The target is an antibiotic biosynthesis monooxygenase from Kouleothrix sp., possibly one domain of it: MIALTVSIEVLPEHIDAFIAATLANAHGARSEPGNLRFDVLRAEDNPQHFTLYEVYASAEALAAHRETPHYQRWLADVTPWMARPRTRVISQLLFFGDAAIH

The starting binder is a nanobody, numbered sequentially along its chain: QVQLVESGGGLVQAGGSLRLSCAASGSIISRNFTGWYRQAPGKQRELVAAIIPNGSTIYADSVKGRFTISRDNAKNTVYLQMNSLKPGDTAVYYCNLMEDGRYTDNNYWGQGTQVTVSS

Backbone model:
Amino acid sequence: MIALTVSIEVLPEHIDAFIAATLANAHGARSEPGNLRFDVLRAEDNPQHFTLYEVYASAEALAAHRETPHYQRWLADVTPWMARPRTRVISQLLFFGDAAIH
Amino acid sequence: QVQLVESGGGLVQAGGSLRLSCAASGSIISRNFTGWYRQAPGKQRELVAAIIPNGSTIYADSVKGRFTISRDNAKNTVYLQMNSLKPGDTAVYYCNLMEDGRYTDNNYWGQGTQVTVSS
């Protein structure tokens, strides 16, 4: 399992549109067989800053996500709304806190 | 170094046609997201059309059926065929290339080409 952490700065006038597009991508991602988690986070002390926390079964599953229509549409829509290029960290998942019964 | 050079803009009467070209160097169009965006005075830059590596296309609802994006991989060039132009299509049109990498992305823009549609 691998985790992806994405940091995004959104231009203030596009925040509502960014949220709507990003939630649509999140729902698409959650229907992918290789996606285990897709969280969309907005910083309390900087409402222009968003974090996406994603978990995939494998590197191949992450690569498959990036080829989906919902990801590609998201990328096309949100690119001009970012104040700067997004940053990404790919991590080995050392502990998965959602392994318990809920 | 990635460079994008747009051409083909100009003044045209409503109902007319224009073809925009974007020649890329320093990056391969067929392996990356490429597309066209536009910005009218007092408005935000918006998607017009995009083509992704597998050849699938994306269009804004306002241009569907009128505009066609295509590419020529041998020339490393992306095109926008604009038909049935309306005054509302008046804007600066920007070519975009995004290298959507595993760890980082690089996002490149052309200088823009003016399209003016007179009524």

All structures and binding changes here are computed predictions, not measurements.

If the I58K/D105E/N107Q candidate were made, would it lose its grip? Yes, its predicted grip loosens sharply. The binder's I58, in CDR2, rested on the target's Q72 and R73. In CDR3, D105 formed salt bridges with the target's R86 and R88, and N107 grazed its T79. The candidate has no reliable docked arrangement, so no single swap can be blamed.

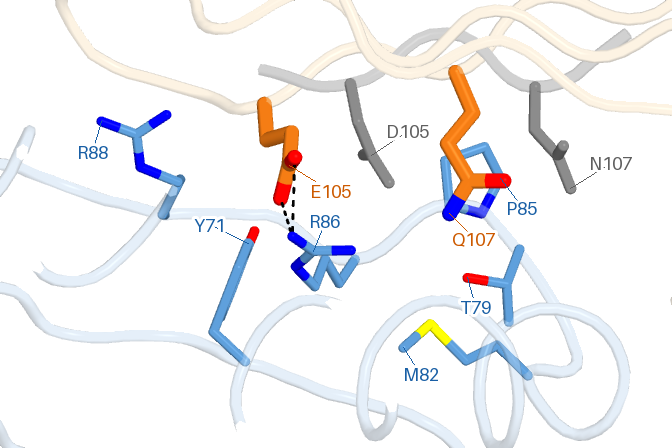
D105E/N107Q near the target's T79, R86 and R88, with old side chains gray, new ones orange and target residues blue. Only one of the repeated predictions is pictured each time, with dashes for its possible hydrogen bonds; only those that persist from model to model count as bonds in the text.

Should I prioritize I52F? Yes, predicted binding rises, making it the running best. Both side chains at this CDR2 position lie against the target's Q72, but the ring may offer a broader surface. Although the binder's D100 loses hydrogen bonds, its Y103 gains a backbone hydrogen bond with the target's R88, and its F33 and T104 reach the target's L75 and T87.

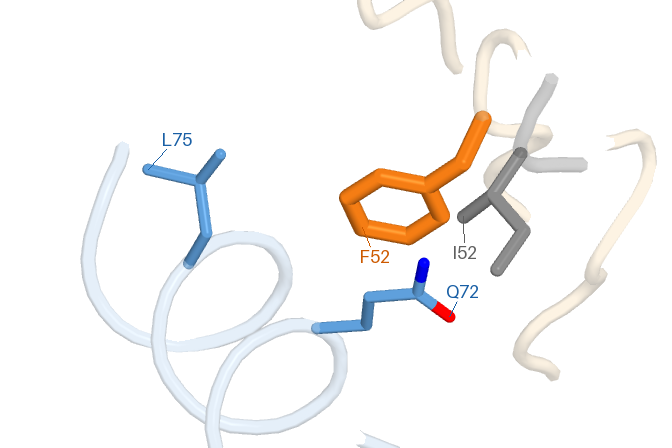
I52F beside the target's Q72 and L75.

Would Y103H disrupt binding? No, it enhances predicted binding and joins the running best. Either residue at this CDR3 position makes the same backbone hydrogen bond with the target's R88, so the contacts leave the gain unexplained.

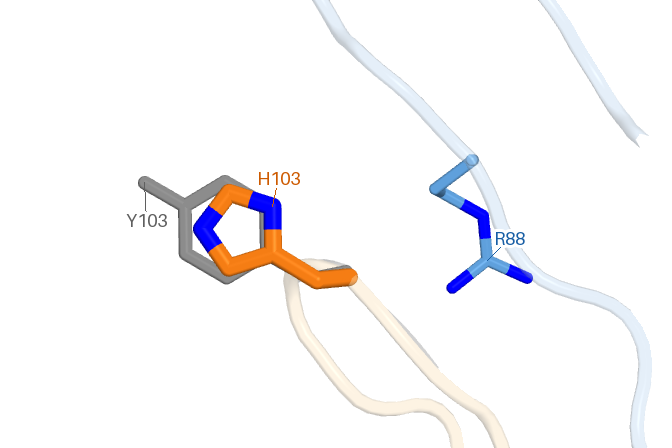
Y103H beside the target's R88.

Is I58L bad news? No, the prediction is about neutral, and I58 stays. Leucine still covers the target's Q72 and R73 but loses its A76, while the binder's M98 slips off the target's L75. This position seems to tolerate a reshaped hydrophobic side chain.

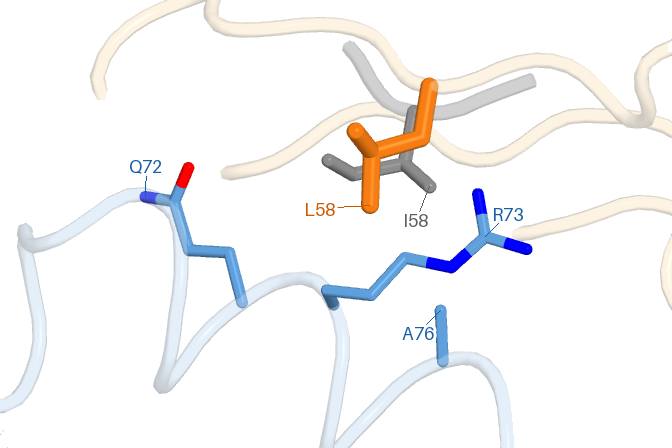
I58L with the target's Q72, R73 and A76.

Would an F33I candidate lose its grip? Yes, its modelled grip loosens. In CDR1, phenylalanine lay across the target's L75 and A76, whereas isoleucine only brushes L75. The shorter, branched side chain probably cannot reach this hydrophobic patch well. The binder's D100 gains contacts, but CDR3 loses its backbone pairing with the target's R86 and R88.

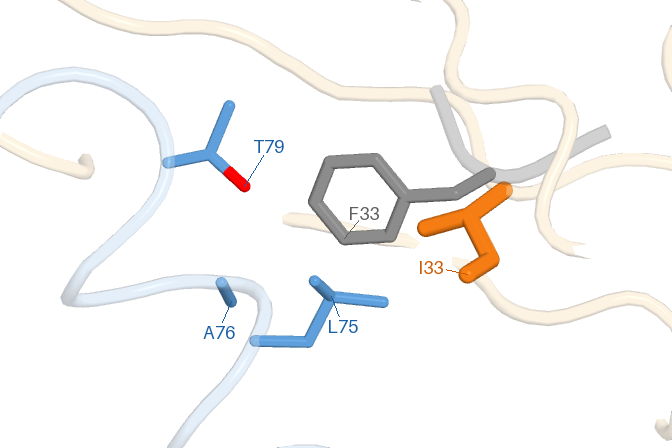
F33I with the target's L75, A76 and T79.

Does Y59H deserve priority? Not particularly: expected binding hardly changes, and the running best stands. This CDR2 residue loses its backbone hydrogen bond to the target's R73, and the binder's I58 leaves the target's A76, apparently at little cost.

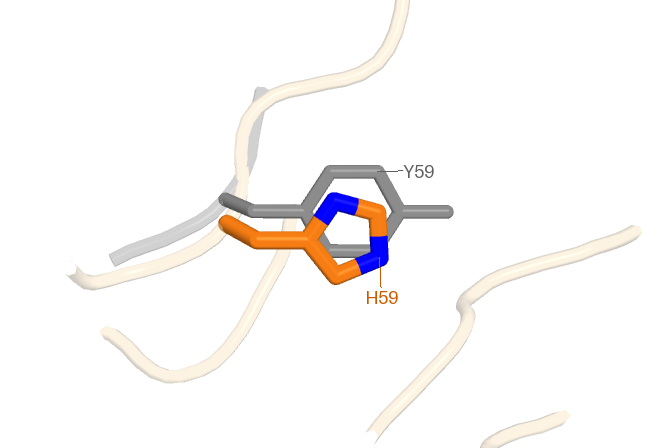
Y59H, with no target residue close enough to draw.

Would D105E alone disrupt binding? Yes, predicted binding falls. Aspartate formed salt bridges with the target's R86 and R88 and paired with the backbone of R86. Glutamate lies against both arginines but keeps only the R86 salt bridge. Losing the backbone pairing may be the important cost, which shows that preserving a charge need not preserve the geometry.

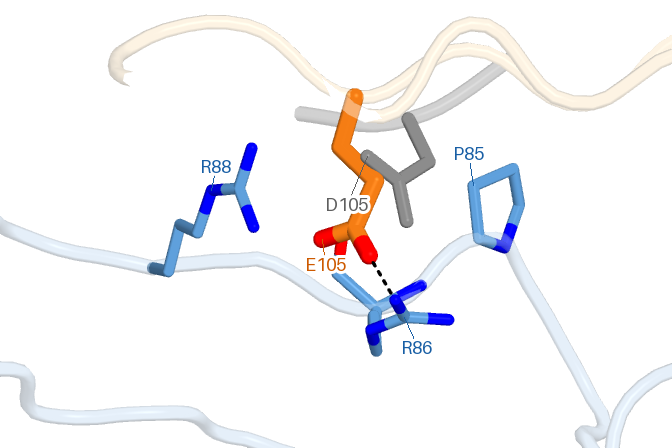
D105E with the target's P85, R86 and R88.

Honestly, is Y59L bad news? No, it is predicted to be neutral and is not kept. Like histidine, leucine gives up the backbone hydrogen bond to the target's R73, while the binder's R102 picks up the target's I90. The tyrosine ring appears dispensable.

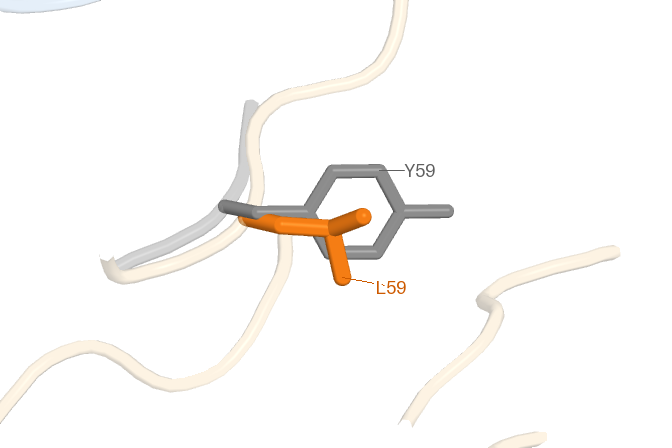
Y59L, with no target residue near enough to show.

If F52N/S56P/D100F were made, would its hold weaken? Yes, drastically, by prediction. The binder's F52 rested on the target's Q72, which its S56 grazed, and its D100 sat loosely by the target's R66, R86 and R88. No dependable pose emerges. Removing the ring, constraining CDR2 with proline or adding bulk to CDR3 could each contribute.

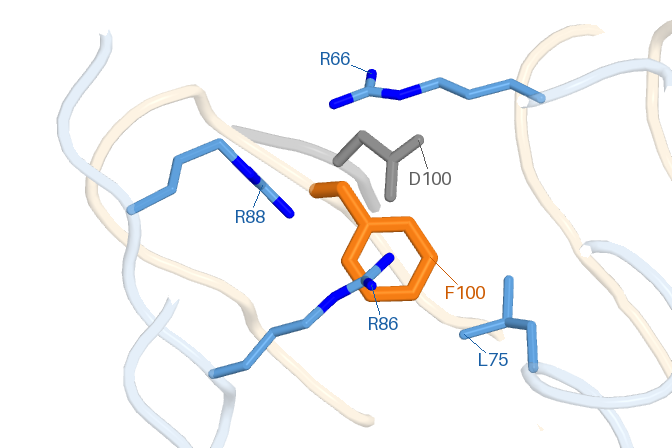
D100F, laid onto the earlier design's pose, with the target's R66, L75, R86 and R88.

Should I put N54E high on my list? No, predicted binding drops steeply. This CDR2 asparagine only skimmed the target's E67 and Q72. Glutamate adds a hydrogen bond to Q72, as does the binder's S56, so the new contacts don't explain the drop. Repulsion from the target's negatively charged E67 is a plausible cause.

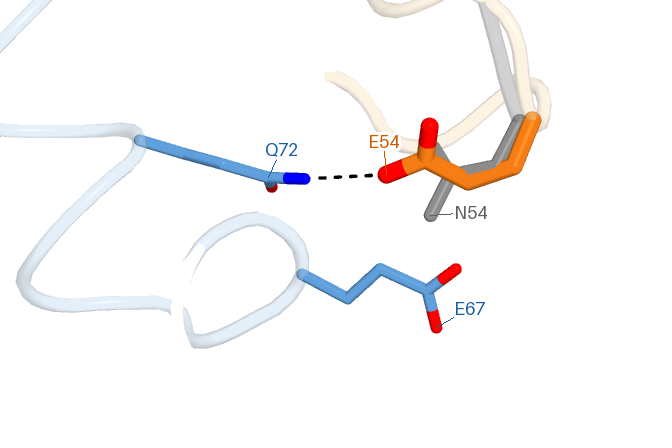
N54E near the target's E67 and Q72.

Would F33M disturb binding? No, modelled binding improves, and the swap enters the running best. Methionine keeps the contacts with the target's L75 and A76 that isoleucine largely lost. Its long, flexible side chain may fit this patch more comfortably than a rigid ring, though no new contact confirms that.

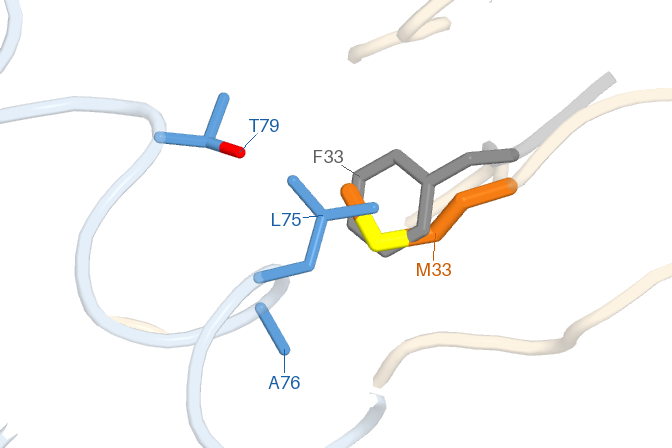
F33M with the target's L75, A76 and T79.

Is F52V bad news? Yes, predicted binding suffers badly. Valine still touches the target's Q72, and the binder's M33 and I58 now touch it too. Since phenylalanine also beat isoleucine, the size or flatness of the surface at binder position 52 probably matters more than merely making contact.

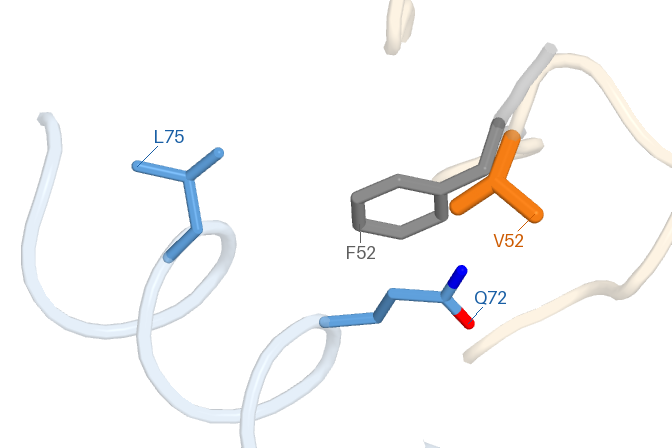
F52V beside the target's Q72 and L75.

Would an M33V/F52S/H103E candidate lose its grip? Yes, its computed grip is far weaker, with no trustworthy pose. The swaps shrink the two side chains covering the target's Q72, L75 and A76, and put a charge on the residue paired with its R88. The shrinkage fits earlier losses, but the effects cannot be separated.

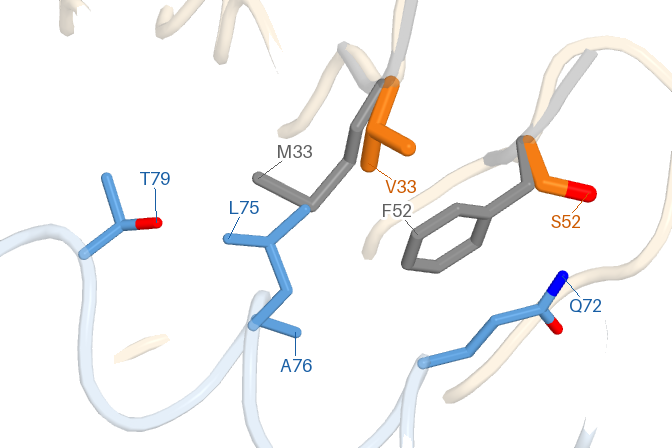
M33V/F52S, laid onto the earlier design's pose, with the target's Q72, L75, A76 and T79.

Is S56N worth prioritizing? Not especially: predicted binding is about level, so S56 stays. Asparagine turns a glancing CDR2 contact with the target's Q72 into a hydrogen bond. Such a bond may gain little if it simply replaces bonds to water.

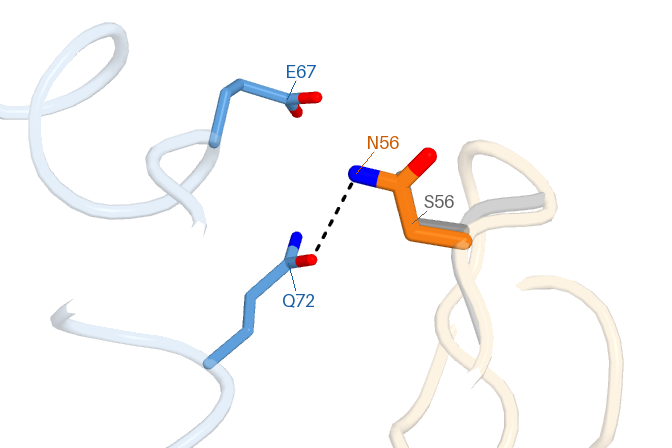
S56N near the target's E67 and Q72.

Would N54D/Y59F/R102Y disrupt binding? Yes, severely, in the prediction. The binder's N54 and R102 made only light contacts, while Y59 bonded through its backbone to the target's R73. The candidate finds no convincing pose. Another acid near the target's E67 is a suspect, given N54E, but is not tested alone.

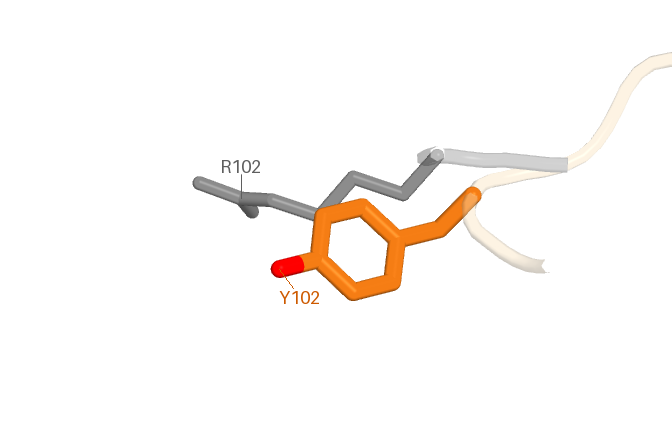
R102Y, laid onto the earlier design's pose, with no target residue close enough to draw.

Does S56Y/I58E/H103D spell trouble? Yes, expected binding suffers. The binder's Y56 now lies on the target's P69 and Q72, E58 adds a salt bridge with the target's R73, and D103 keeps the backbone bond to its R88. The binder's Y59 loses its bond to R73, but that cost little before, so the contacts offer no clear explanation.

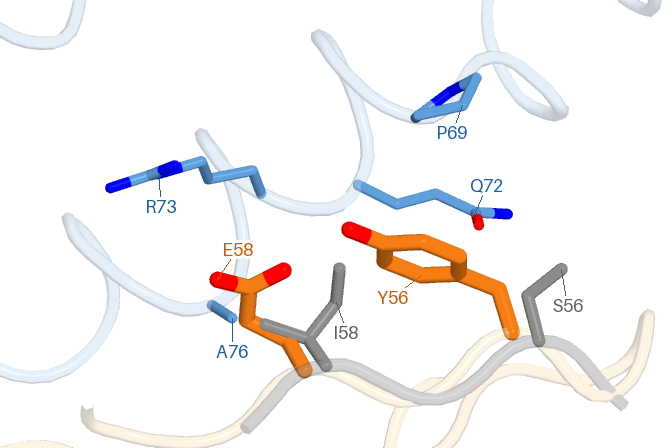
S56Y/I58E with the target's P69, Q72, R73 and A76.

If N54R/R102Q/D105Q were made, would its grip slip? No, its predicted grip stays about the same, and the running best is unchanged. The binder's R54 forms a salt bridge with the target's E67, and Q102 grazes the target's R88 as arginine did. Q105 loses both salt bridges but, unlike glutamate, keeps the backbone pairing with the target's R86. That pairing may matter more than the charge, although gains and losses could be cancelling.

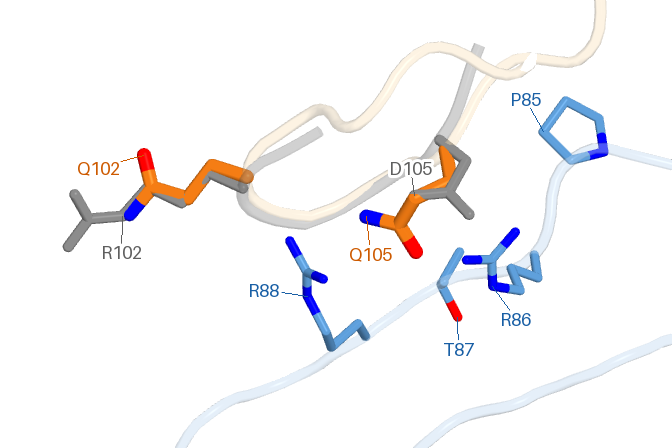
R102Q/D105Q with the target's P85, R86, T87 and R88.

Should I prioritize I29V/I58V/D100L? Yes, predicted binding rises, and all three swaps are kept. Binder position 29, in CDR1, has no lasting target contact either way. V58 touches the target's Q72, R73 and A76, where isoleucine had come to touch only R73. L100 trades salt bridges with the target's R66 and R86 for packing against R66, plausibly along its hydrocarbon stem. No swap can claim the gain alone.

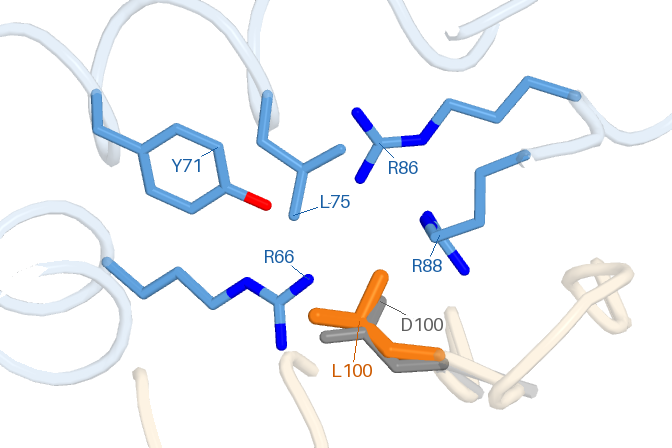
D100L with the target's R66, Y71, L75, R86 and R88.

The best design overall carries I29V/F33M/I52F/I58V/D100L/Y103H and has a confidently modelled interface, with predicted binding far above the start: QVQLVESGGGLVQAGGSLRLSCAASGSIVSRNMTGWYRQAPGKQRELVAAIFPNGSTVYADSVKGRFTISRDNAKNTVYLQMNSLKPGDTAVYYCNLMELGRHTDNNYWGQGTQVTVSS

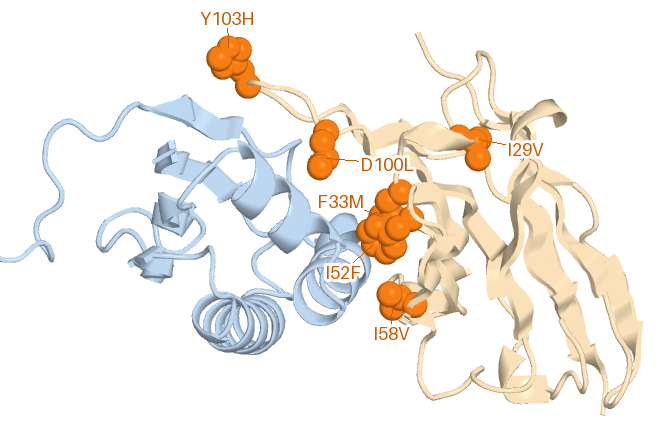
The final complex, with the target pale blue, the binder pale orange and side chains that differ from the start as orange spheres.

So what does this target want? Along its helical surface from Q72 to P80, the predictions favor hydrophobic cover: a long, flexible methionine at binder position 33, a broad phenylalanine at 52, and an aliphatic residue at 58. The binder's M98 and its framework residues Y37, R45, L47 and W109 complete that cover, though none was varied.

Along the target's R86 to I90, the predictions favor backbone pairing with CDR3, with histidine at binder position 103 and aspartate at 105. Leucine at 100 fits against the target's R66, but is supported only in combination. Binder positions 56 and 59 appear tolerant of the swaps tested singly.

The predictions argue against shorter, branched side chains at binder positions 33 and 52, an acid at 54 near the target's E67, and glutamate at 105. An added hydrogen bond or salt bridge is not enough to expect tighter binding.